Side-chain swaps in a nanobody designed against Acinetobacter aminoglycoside (3'') (9) adenylyltransferase

The nanobody covered a surface of helices and loops, with a small contribution from strands, on aminoglycoside (3'') (9) adenylyltransferase from Acinetobacter. All structures described here were predicted, and every binding outcome came from scoring their interfaces rather than from measurement.

Target sequence: MQSLNHDESHQLESVKQLLQQVFQDKLYAIYLYGSYVDGGLKRKSDLDILVIIERAITASERQQIAKVLLQISVPVGHASARALEITILDKNSITALQPPYPYQLQYGEWLRDELLNGAQLNSQYDPDISILLKQAQLQHVTILGPDLNHWLPAISHKQVKDALRETYPEIIAHWKDDQDERNQILALCRIAYTLNKKTIVSKDTAAMWCLKFLDQDNQALLQLMIDEYTGRGNEQSWPDLHLALSKIVEILKQNIEPLLSDDLGNR

Starting nanobody: EVQLVESGGGLVQPGGSLTLSCAASGFTFRIYNMAWYRQAPGKKRELVAFIRSDGSIGYMDSVKGRFTISRDNAKNSVYLQMNSLRAEDTAVYYCAARFNRHGFPSWGQGTLVTVSS

In silico complex, binder last:
Amino acid sequence: MQSLNHDESHQLESVKQLLQQVFQDKLYAIYLYGSYVDGGLKRKSDLDILVIIERAITASERQQIAKVLLQISVPVGHASARALEITILDKNSITALQPPYPYQLQYGEWLRDELLNGAQLNSQYDPDISILLKQAQLQHVTILGPDLNHWLPAISHKQVKDALRETYPEIIAHWKDDQDERNQILALCRIAYTLNKKTIVSKDTAAMWCLKFLDQDNQALLQLMIDEYTGRGNEQSWPDLHLALSKIVEILKQNIEPLLSDDLGNR
Amino acid sequence: EVQLVESGGGLVQPGGSLTLSCAASGFTFRIYNMAWYRQAPGKKRELVAFIRSDGSIGYMDSVKGRFTISRDNAKNSVYLQMNSLRAEDTAVYYCAARFNRHGFPSWGQGTLVTVSS
């Protein structure tokens, strides 16, 4: 695991100071998770921050936090500073409720245009929070507060699977639509891995595992995407990329979909 | 499969009005954040207005007070009421939908709005 550079360290300290100022004694914990702790940050990776507080957040606090985060965070791909992804959860909600869990606030650079045009970062119930919490339980760095696994009961595979039932159809519906096809294929590989192995690993590790289900041509394409993701190769053009990737998607769907539909437990 | 179908574009004189509609299918509309973008010839696509699943609304500065975005979750539709139209509003207008923090928006095919005397 690499250390944060100077600008990234300054960003994290600024976030910590903001949260301490806003929440004071109700700030329970801050963790880093995701790419930082699992294979290392890539140039286009976010710095993923999980924040635990012991109360609900107010509308005024959401506005204040969003305004300051727009100044601290930078767009994806910046030369030295990092795009931030921040999820704030109320400890009482996630320990007392059943999934899907609510978040109090979620910030990311995909929201920048909306935030600059007056969006509020309102609380929402989000099935993805179960997956986020499971990832953080498997590997995290504690910035502030007690260890995550000291207070958060283990997120079960059933909870992760239930969350994937809600999110997987949307990934399949959208993987072609936005010139992010390669990242979406890697995300599908992670889903396949998660359902088969009942744990969550990095996108590249999951994709390496998926190679064994593919014929030689599809292996070559997936390996290229793994190499691009890990920095071992340059992004290369591919003739008829959507058609080629559609073959891989169909194979992944054939692996994933039975595992999602086999919920009634004849096991 | 996600489908977004825009309608309501056309030719209108400066100062006129149009209502754009976007009919959505293939996803759980009420939990999606919806937006209108526009792209004039030779320019980048820009956000015009958004309406989030939680009811949050916003507009780009040049359209505030003239445009109104709304949604009807029962009809799986989002609307853009455009009043006091100007020549610089001429563009192809696109409906966009986004569900979660990991995805990019899905796009419709667009509807042309031309403001010309």
């Amino acid at each position: 695991m690499q250390s944060l550079n100077h600008d990234e360290s300054h960003q994290l300290e600024s976030v910590k100071q903001l949260l301490q100022q806003v929440f004071q004694d109700k700030l329970y914990a801050i963790y880093l998770y995701g790419s930082y702790v699992d294979g290392g940050l890539k140039r286009k990776s976010d710095l993923d921050i999980l924040v635990i507080i012991e109360r609900a957040i107010t509308a005024s606090e959401r506005q204040q936090i969003a305004k300051v985060l727009l100044q601290i965070s930078v767009p994806v791909g910046h030369a030295s500073a990092r795009a931030l992804e921040i999820t704030i959860l109320d400890k009482n909600s996630i320990t007392a409720l059943q999934p899907p869990y609510p978040y109090q606030l979620q910030y990311g650079e995909w929201l920048r245009d909306e935030l600059l045009n007056g969006a509020q970062l309102n609380s929402q119930y989000d099935p993805d929070i179960s997956i986020l919490l499971k990832q953080a339980q498997l590997q995290h760095v504690t910035i502030l507060g007690p260890d995550l696994n000291h207070w958060l009961p283990a997120i079960s595979h059933k909870q992760v699977k239930d969350a994937l039932r809600e999110t997987y159809p949307e990934i399949i519906a959208h993987w072609k639509d936005d010139q992010d096809e390669r990242n979406q294929i890697l995300a599908l590989c992670r889903i396949a891995y998660t359902l088969n192995k009942k744990t969550i690993v990095s996108k590249d590790t999951a994709a390496m595992w998926c190679l064994k289900f593919l014929d030689q041509d599809n292996q070559a394409l997936l390996q290229l995407m793994i190499d691009e993701y890990t920095g071992r190769g340059n992004e290369q053009s591919w003739p008829d990329l959507h058609l080629a990737l559609s073959k891989i998607v169909e194979i992944l769907k054939q692996n994933i979909e039975p595992l999602l539909s086999d919920d009634l437990g004849n096991r | 499969e996600v489908q977004l179908v825009e309608s309501g574009g056309g030719l209108v004189q400066p100062g006129g009005s149009l209502t754009l509609s976007c009919a959505a299918s293939g996803f759980t509309f009420r939990i999606y954040n919806m937006a209108w973008y526009r792209q004039a010839p030779g320019k980048k696509r820009e956000l015009v207005a958004f309406i989030r699943s939680d009811g949050s609304i916003g507009y780009m500065d040049s359209v505030k007070g003239r445009f109104t975005i709304s949604r009807d979750n029962a009809k799986n539709s989002v609307y853009l009421q455009m009043n006091s139209l100007r020549a610089e509003d001429t563009a192809v207008y696109y409906c966009a939908a986004r569900f979660n923090r990991h995805g990019f928006p899905s796009w419709g095919q667009g509807t042309l709005v031309t403001v010309s005397s």

Numbering is sequential along each chain and follows no antibody scheme. In the starting model, the binder's CDR2 and framework residue L47 lay along the target stretch from D113 to Q124. Binder V2 and CDR1 residue Y32 met the target helix bearing E170, A173 and H174. CDR3 reached that helix too, as well as target E85, Q106, W110, D128, D177 and D180. Each variant was made from the best design so far and compared with it.

(1) S106E replaced a binder CDR3 serine that hydrogen-bonded to target H174 and D177. Predicted binding was much weaker, and the swap was dropped. The variant could not be placed reliably on the target, so its contacts were unknown. A longer side chain may not have fitted the site, and a negative charge beside target D177 could have added repulsion.

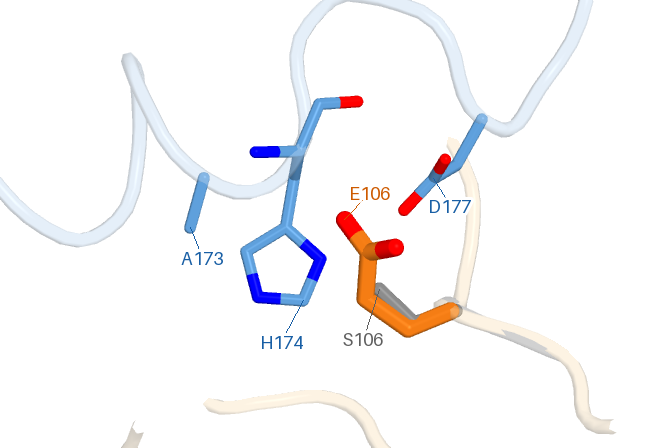
Binder swap S106E overlaid on the earlier design's pose, with the old side chain in gray, the new one in orange and target A173, H174 and D177 in blue. Dashes in these pictures mark polar contacts in a single prediction; some don't hold up in repeat predictions, and the text doesn't count them.

(2) R52W put tryptophan in place of the binder CDR2 arginine that formed a salt bridge with target E114. Computed binding went down, leaving the starting design in place. The prediction gave no dependable arrangement of the complex, but loss of the charge pair was a plausible cause, since tryptophan is neutral.

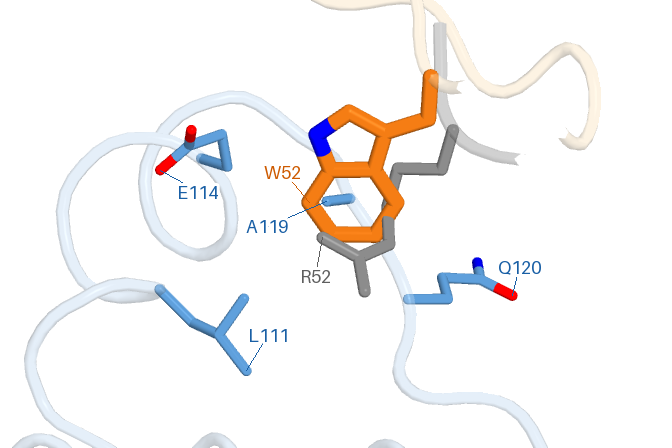
Binder swap R52W with target L111, E114, A119 and Q120.

(3) G103P changed a binder CDR3 glycine that had no consistent contact with the target. Predicted binding improved, and the swap was carried forward. The proline only grazed target W110 and D180. Elsewhere, binder V2 gained a hydrogen bond between its backbone and that of target A173, while binder H102 came to rest on target H174 and hydrogen-bonded to Q184. Binder Y32 and S106 lost their hydrogen bonds to target H174. Because proline restricts the backbone, the benefit probably came from the shape of the loop more than from direct contact.

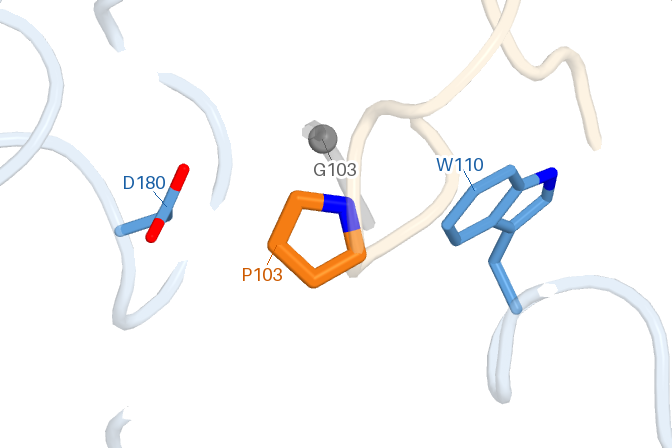
Binder swap G103P near target W110 and D180, with the earlier binder overlaid on the new pose.

(4) R52W was tried again, now alongside P103, with binder R52 still paired to target E114. The variant was inferior by the score and was not kept. This time the tryptophan could be placed, lying against target L111 and E114. That contact apparently did not make up for the missing salt bridge.

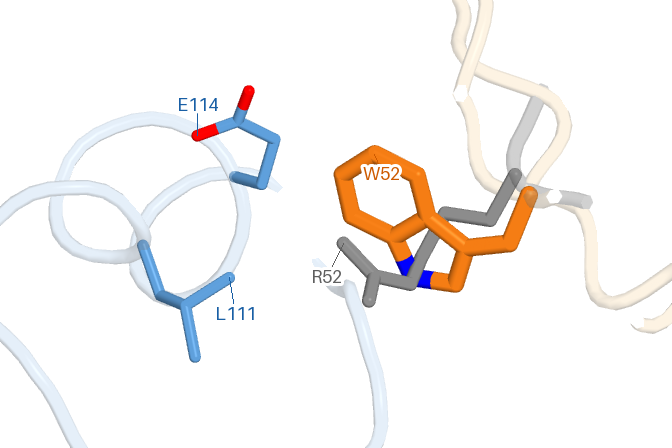
Binder swap R52W beside target L111 and E114.

(5) D54L exchanged the binder CDR2 aspartate that hydrogen-bonded to target N122 for leucine. Computed binding fell sharply, so the aspartate stayed. No trustworthy binding geometry emerged. Leucine is branched like aspartate but cannot hydrogen-bond through its side chain, which may have made it a poor partner for this polar target loop.

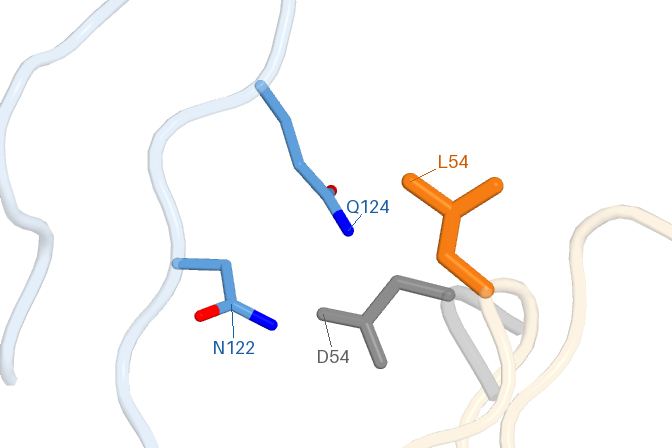
Binder swap D54L overlaid on the earlier design's pose, near target N122 and Q124.

(6) S56N altered a binder CDR2 serine that had bonded to the backbone of target Q120 at the start but made no stable contact in the best design so far. Predicted binding was stronger, and N56 joined P103. The asparagine hydrogen-bonded to the target Q120 backbone, and binder H102 gained close contact with target Q184. The longer amide side chain probably reached the backbone more readily than the serine hydroxyl had.

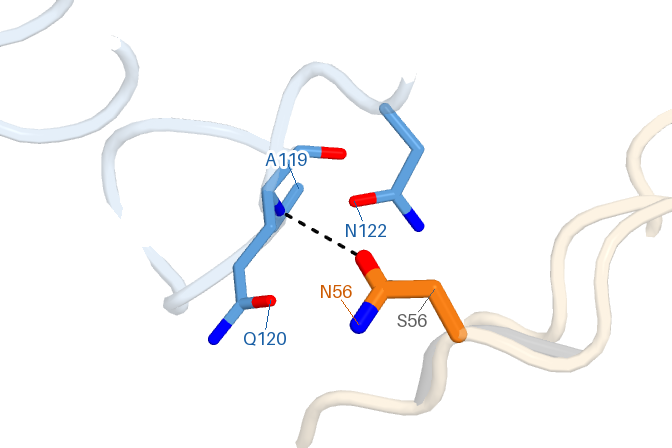
Binder swap S56N with target A119, Q120 and N122.

(7) F50I replaced the binder CDR2 phenylalanine whose ring rested on target E114, N117 and A119. Predicted binding was greatly reduced, and F50 was retained. Of those target residues, isoleucine reached only E114. Binder L47 and Y59 gained backbone hydrogen bonds with target N117, but binder L47, F99 and N100 lost contacts with target E114, H174 and D128, respectively. The smaller, branched side chain seemed unable to cover the patch that the flat ring had spanned.

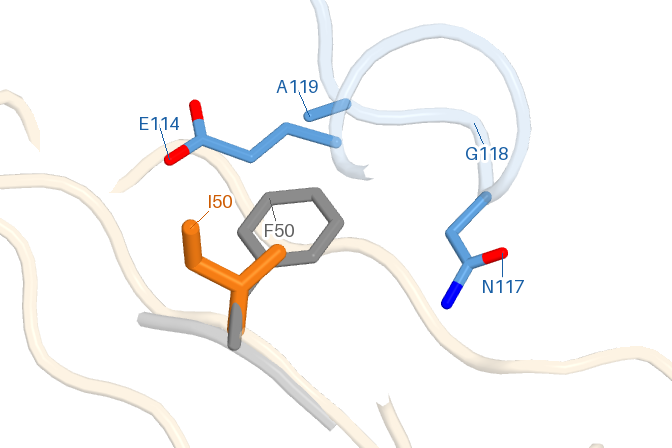
Binder swap F50I against target E114, N117, G118 and A119.

(8) S106R introduced arginine at the binder CDR3 serine that hydrogen-bonded to target D177. By the score, this variant was far inferior, and it was discarded. The arginine lay against target D177 without forming a salt bridge. Binder E1 lost its salt bridge to target K176, and binder V2 and T28 lost backbone hydrogen bonds to target A173 and E170. With long side chains of both charges faring badly, the position appeared to need a small residue.

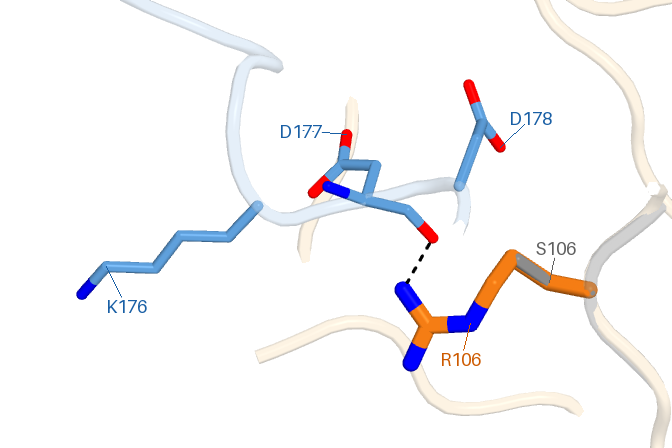
Binder swap S106R near target K176, D177 and D178, with the earlier binder overlaid on the new pose.

(9) R101F changed a binder CDR3 arginine that lay against target E85, Q106 and W110 and formed salt bridges with E85 and D128. Predicted binding was weaker, so the arginine remained. Phenylalanine kept the contacts with target Q106 and W110 but could not pair with the acids. Neighbouring CDR3 contacts were also lost, although binder R98 gained a salt bridge to target E114. The site probably favoured arginine for offering both a long packing surface and a charged tip.

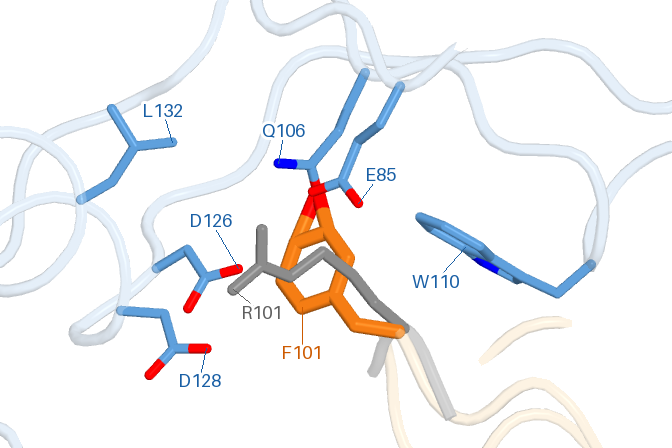
Binder swap R101F among target E85, Q106, W110, D126, D128 and L132.

(10) N100R+H102R altered two binder CDR3 residues. N100 had hydrogen-bonded to target D128, while H102 had touched target H174, D177, D180 and Q184, hydrogen-bonding to D180 and Q184. Computed binding rose greatly, and both swaps were carried forward. Binder R100 formed salt bridges with target D126, D128 and E166, lay against P127 and hydrogen-bonded to T167. Binder R102 paired with target D177 and D180 and bonded to the H174 backbone. Binder Y32 regained its hydrogen bond to target H174, whereas binder R101 gave up its salt bridge to target D128. Matching positive charges to these acidic clusters was the likely benefit, though neither swap was tested alone.

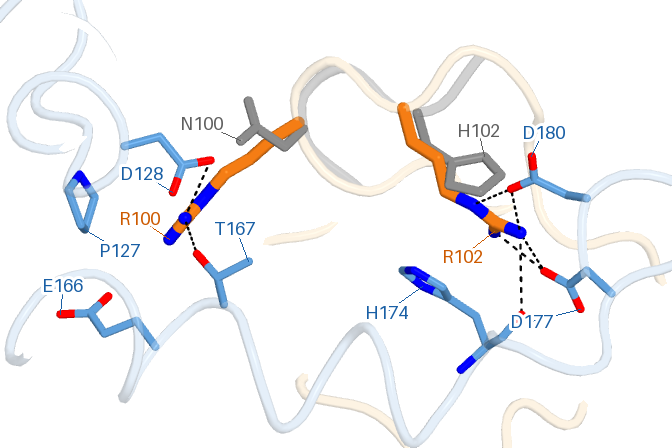
Binder swaps N100R+H102R with target P127, D128, E166, T167, H174, D177 and D180.

(11) F104M substituted methionine for the binder CDR3 phenylalanine that leaned on target D180. Predicted binding was essentially unchanged, and the swap was not adopted. Methionine made only glancing contact with target D178 and Q179, and binder Y32 lost its hydrogen bond to target H174. The result suggested that the ring's contact with the acidic loop contributed little.

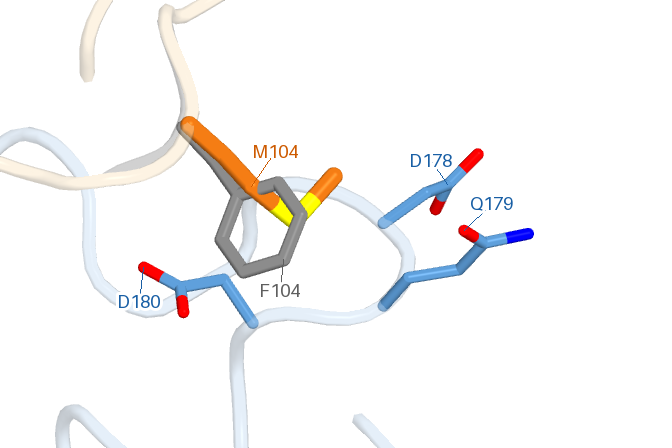
Binder swap F104M beside target D178, Q179 and D180.

(12) D54Y+F104K changed the binder CDR2 aspartate, by now hydrogen-bonded to target N122 and Q124, together with the CDR3 phenylalanine on target D180. Predicted binding dropped steeply, and neither swap was kept. The modelled complex was too uncertain for contacts to be assigned. The result resembled that of D54L and was consistent with a need for the aspartate's hydrogen bonds, but an effect of the lysine could not be excluded.

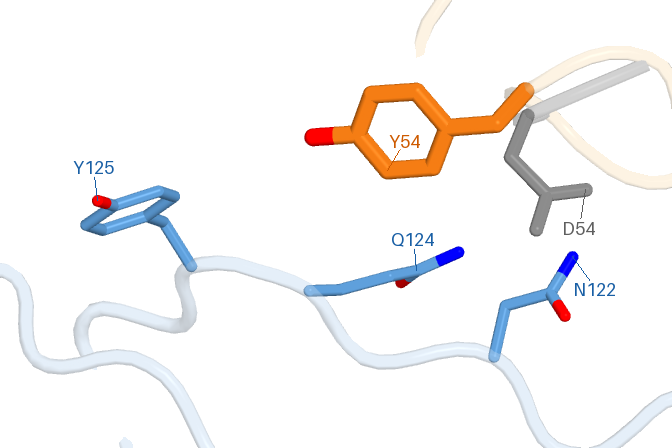
Binder swap D54Y overlaid on the earlier design's pose, near target N122, Q124 and Y125.

(13) R100K+R101L replaced adjacent binder CDR3 arginines. R100 had engaged target D126, P127, D128, E166 and T167, and R101 had engaged target E85, Q106 and W110. The pair was markedly inferior by the score, so both arginines stayed. Lysine preserved the salt bridges to target D126 and D128 but none of the other contacts, and leucine touched only target Q106. Binder R102 also lost its hold on target D177. Lysine's compact charged tip may have bridged less of the site than arginine's broad one, and leucine offered no charge, but their shares of the loss could not be separated.

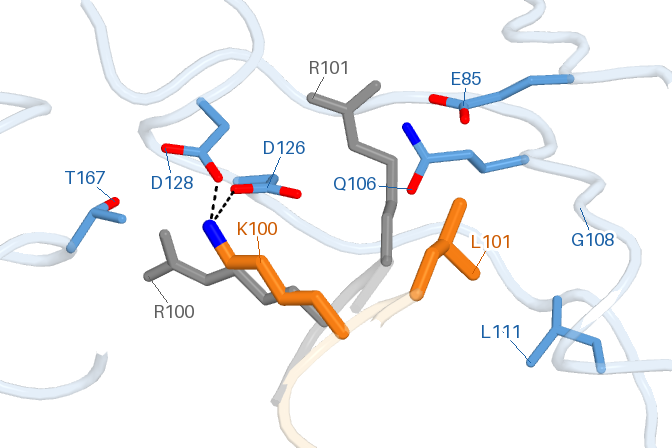
Binder swaps R100K+R101L with target E85, Q106, G108, L111, D126, D128 and T167.

(14) F50Y added a hydroxyl to the binder CDR2 ring that covered target E114, N117 and A119. Computed binding declined, and the variant was set aside. Tyrosine still touched target E114 and A119 and hydrogen-bonded to the A119 backbone, but it no longer rested on N117. Binder N56 also lost its bond to target Q120. Accommodating the hydroxyl may have shifted CDR2 at a cost greater than the new bond repaid.

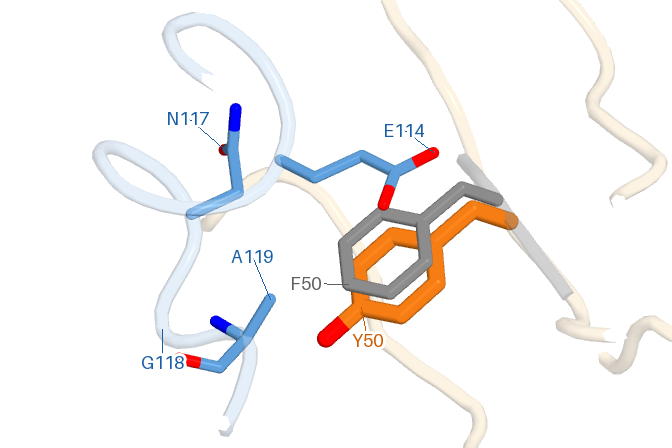
Binder swap F50Y against target E114, N117, G118 and A119.

(15) F50L+R101G removed both the binder CDR2 ring on target E114, N117 and A119 and the CDR3 arginine that paired with target E85 and lay on Q106 and W110. Predicted binding was far weaker, and the best design so far stood. No reliable placement was obtained. Trimming side chains in separate parts of the interface may have cost too much contact, and glycine could also have loosened CDR3.

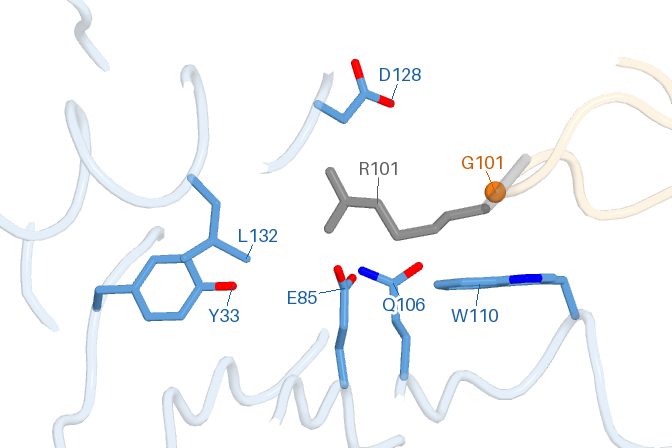
Binder swap R101G with target Y33, E85, Q106, W110, D128 and L132.

(16) F50L was then made alone, at the same binder ring over target E114, N117 and A119. Predicted binding was reduced, and phenylalanine was again retained. Leucine reached target E114 and A119 but not N117. Binder D54 lost its hydrogen bond to target Q124, while binder R98 gained a salt bridge to target E114. Isoleucine, tyrosine and leucine had all lost the side-chain contact with target N117, suggesting that it mattered. The milder decline here also implied that R101G had added to the loss in the preceding variant.

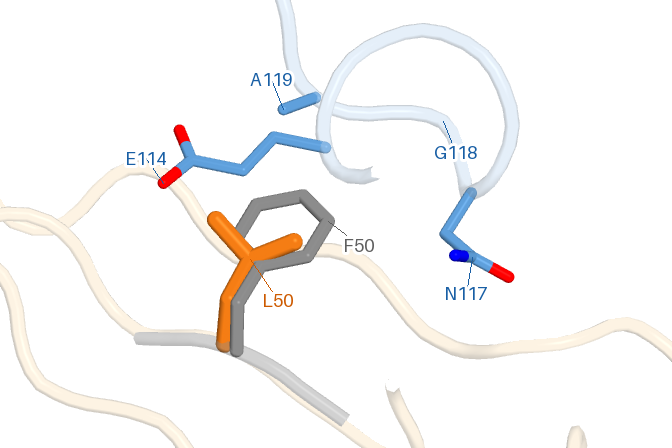
Binder swap F50L against target E114, N117, G118 and A119.

(17) G58F placed an aromatic ring at a binder CDR2 glycine that only brushed target N117. Computed binding went down substantially, and the glycine stayed. The new ring lay on target N117, G118 and A119, but binder F50 lost contact with target N117, binder L47 with target D113, and binder Y32 its hydrogen bond to target H174. Binder S53 and F104 gained contacts with target Q124 and Q179. The ring may have crowded its neighbours, although this mix of gains and losses did not fully explain so large a drop.

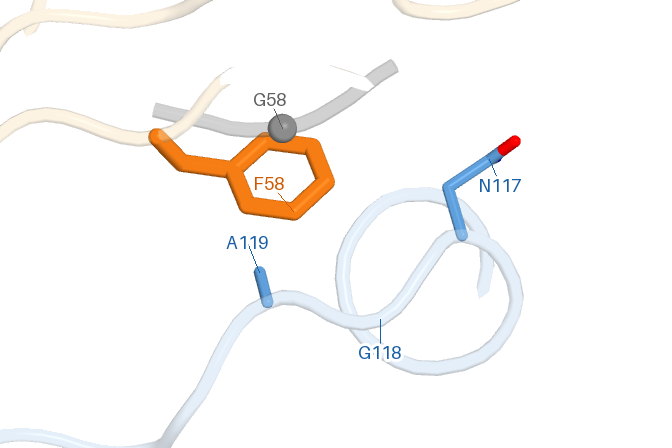
Binder swap G58F beside target N117, G118 and A119.

The best design overall was variant 10, which carried S56N+N100R+H102R+G103P. Its predicted binding was far stronger than that of the starting nanobody, and its interface was modelled with confidence.

Final nanobody: EVQLVESGGGLVQPGGSLTLSCAASGFTFRIYNMAWYRQAPGKKRELVAFIRSDGNIGYMDSVKGRFTISRDNAKNSVYLQMNSLRAEDTAVYYCAARFRRRPFPSWGQGTLVTVSS

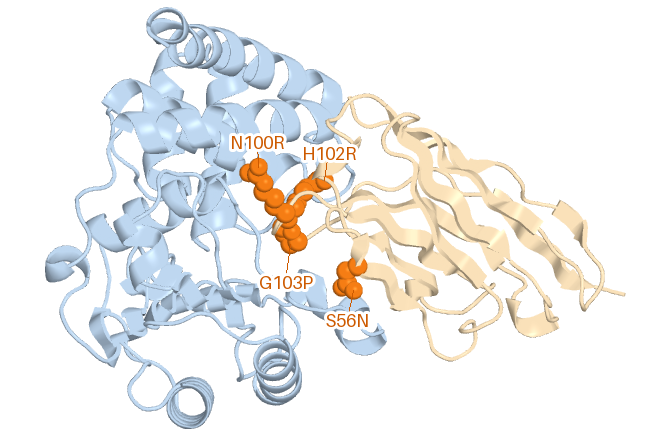
The whole final complex, with the target in pale blue, the binder in pale orange and the side chains that differ from the start as orange spheres.

The predictions favoured a positively charged CDR3 spread across the target's acidic residues. Binder R100 served target D126, D128 and E166, binder R101 paired with target E85 while lying on Q106 and W110, and binder R102 served target D177 and D180. Proline was preferred to glycine at binder position 103, probably for shaping the loop. In CDR2, the models favoured phenylalanine at 50 over target E114, N117 and A119, arginine at 52 opposite target E114, and short hydrogen-bonding side chains, D54 and N56, along the target loop from Q120 to Q124. Binder V2, T28, I31, Y32 and F99 contacted the target helix around E170, but were never varied.

The predictions argued against removing these arginines, replacing binder F50 even with tyrosine or leucine, and making binder position 54 hydrophobic. They also disfavoured a bulky ring at binder G58 and long side chains of either charge at binder S106, whereas binder position 104 tolerated methionine. Even on this acidic surface, added positive charge improved predicted binding only where the side chains could form salt bridges and leave the surrounding contacts largely intact.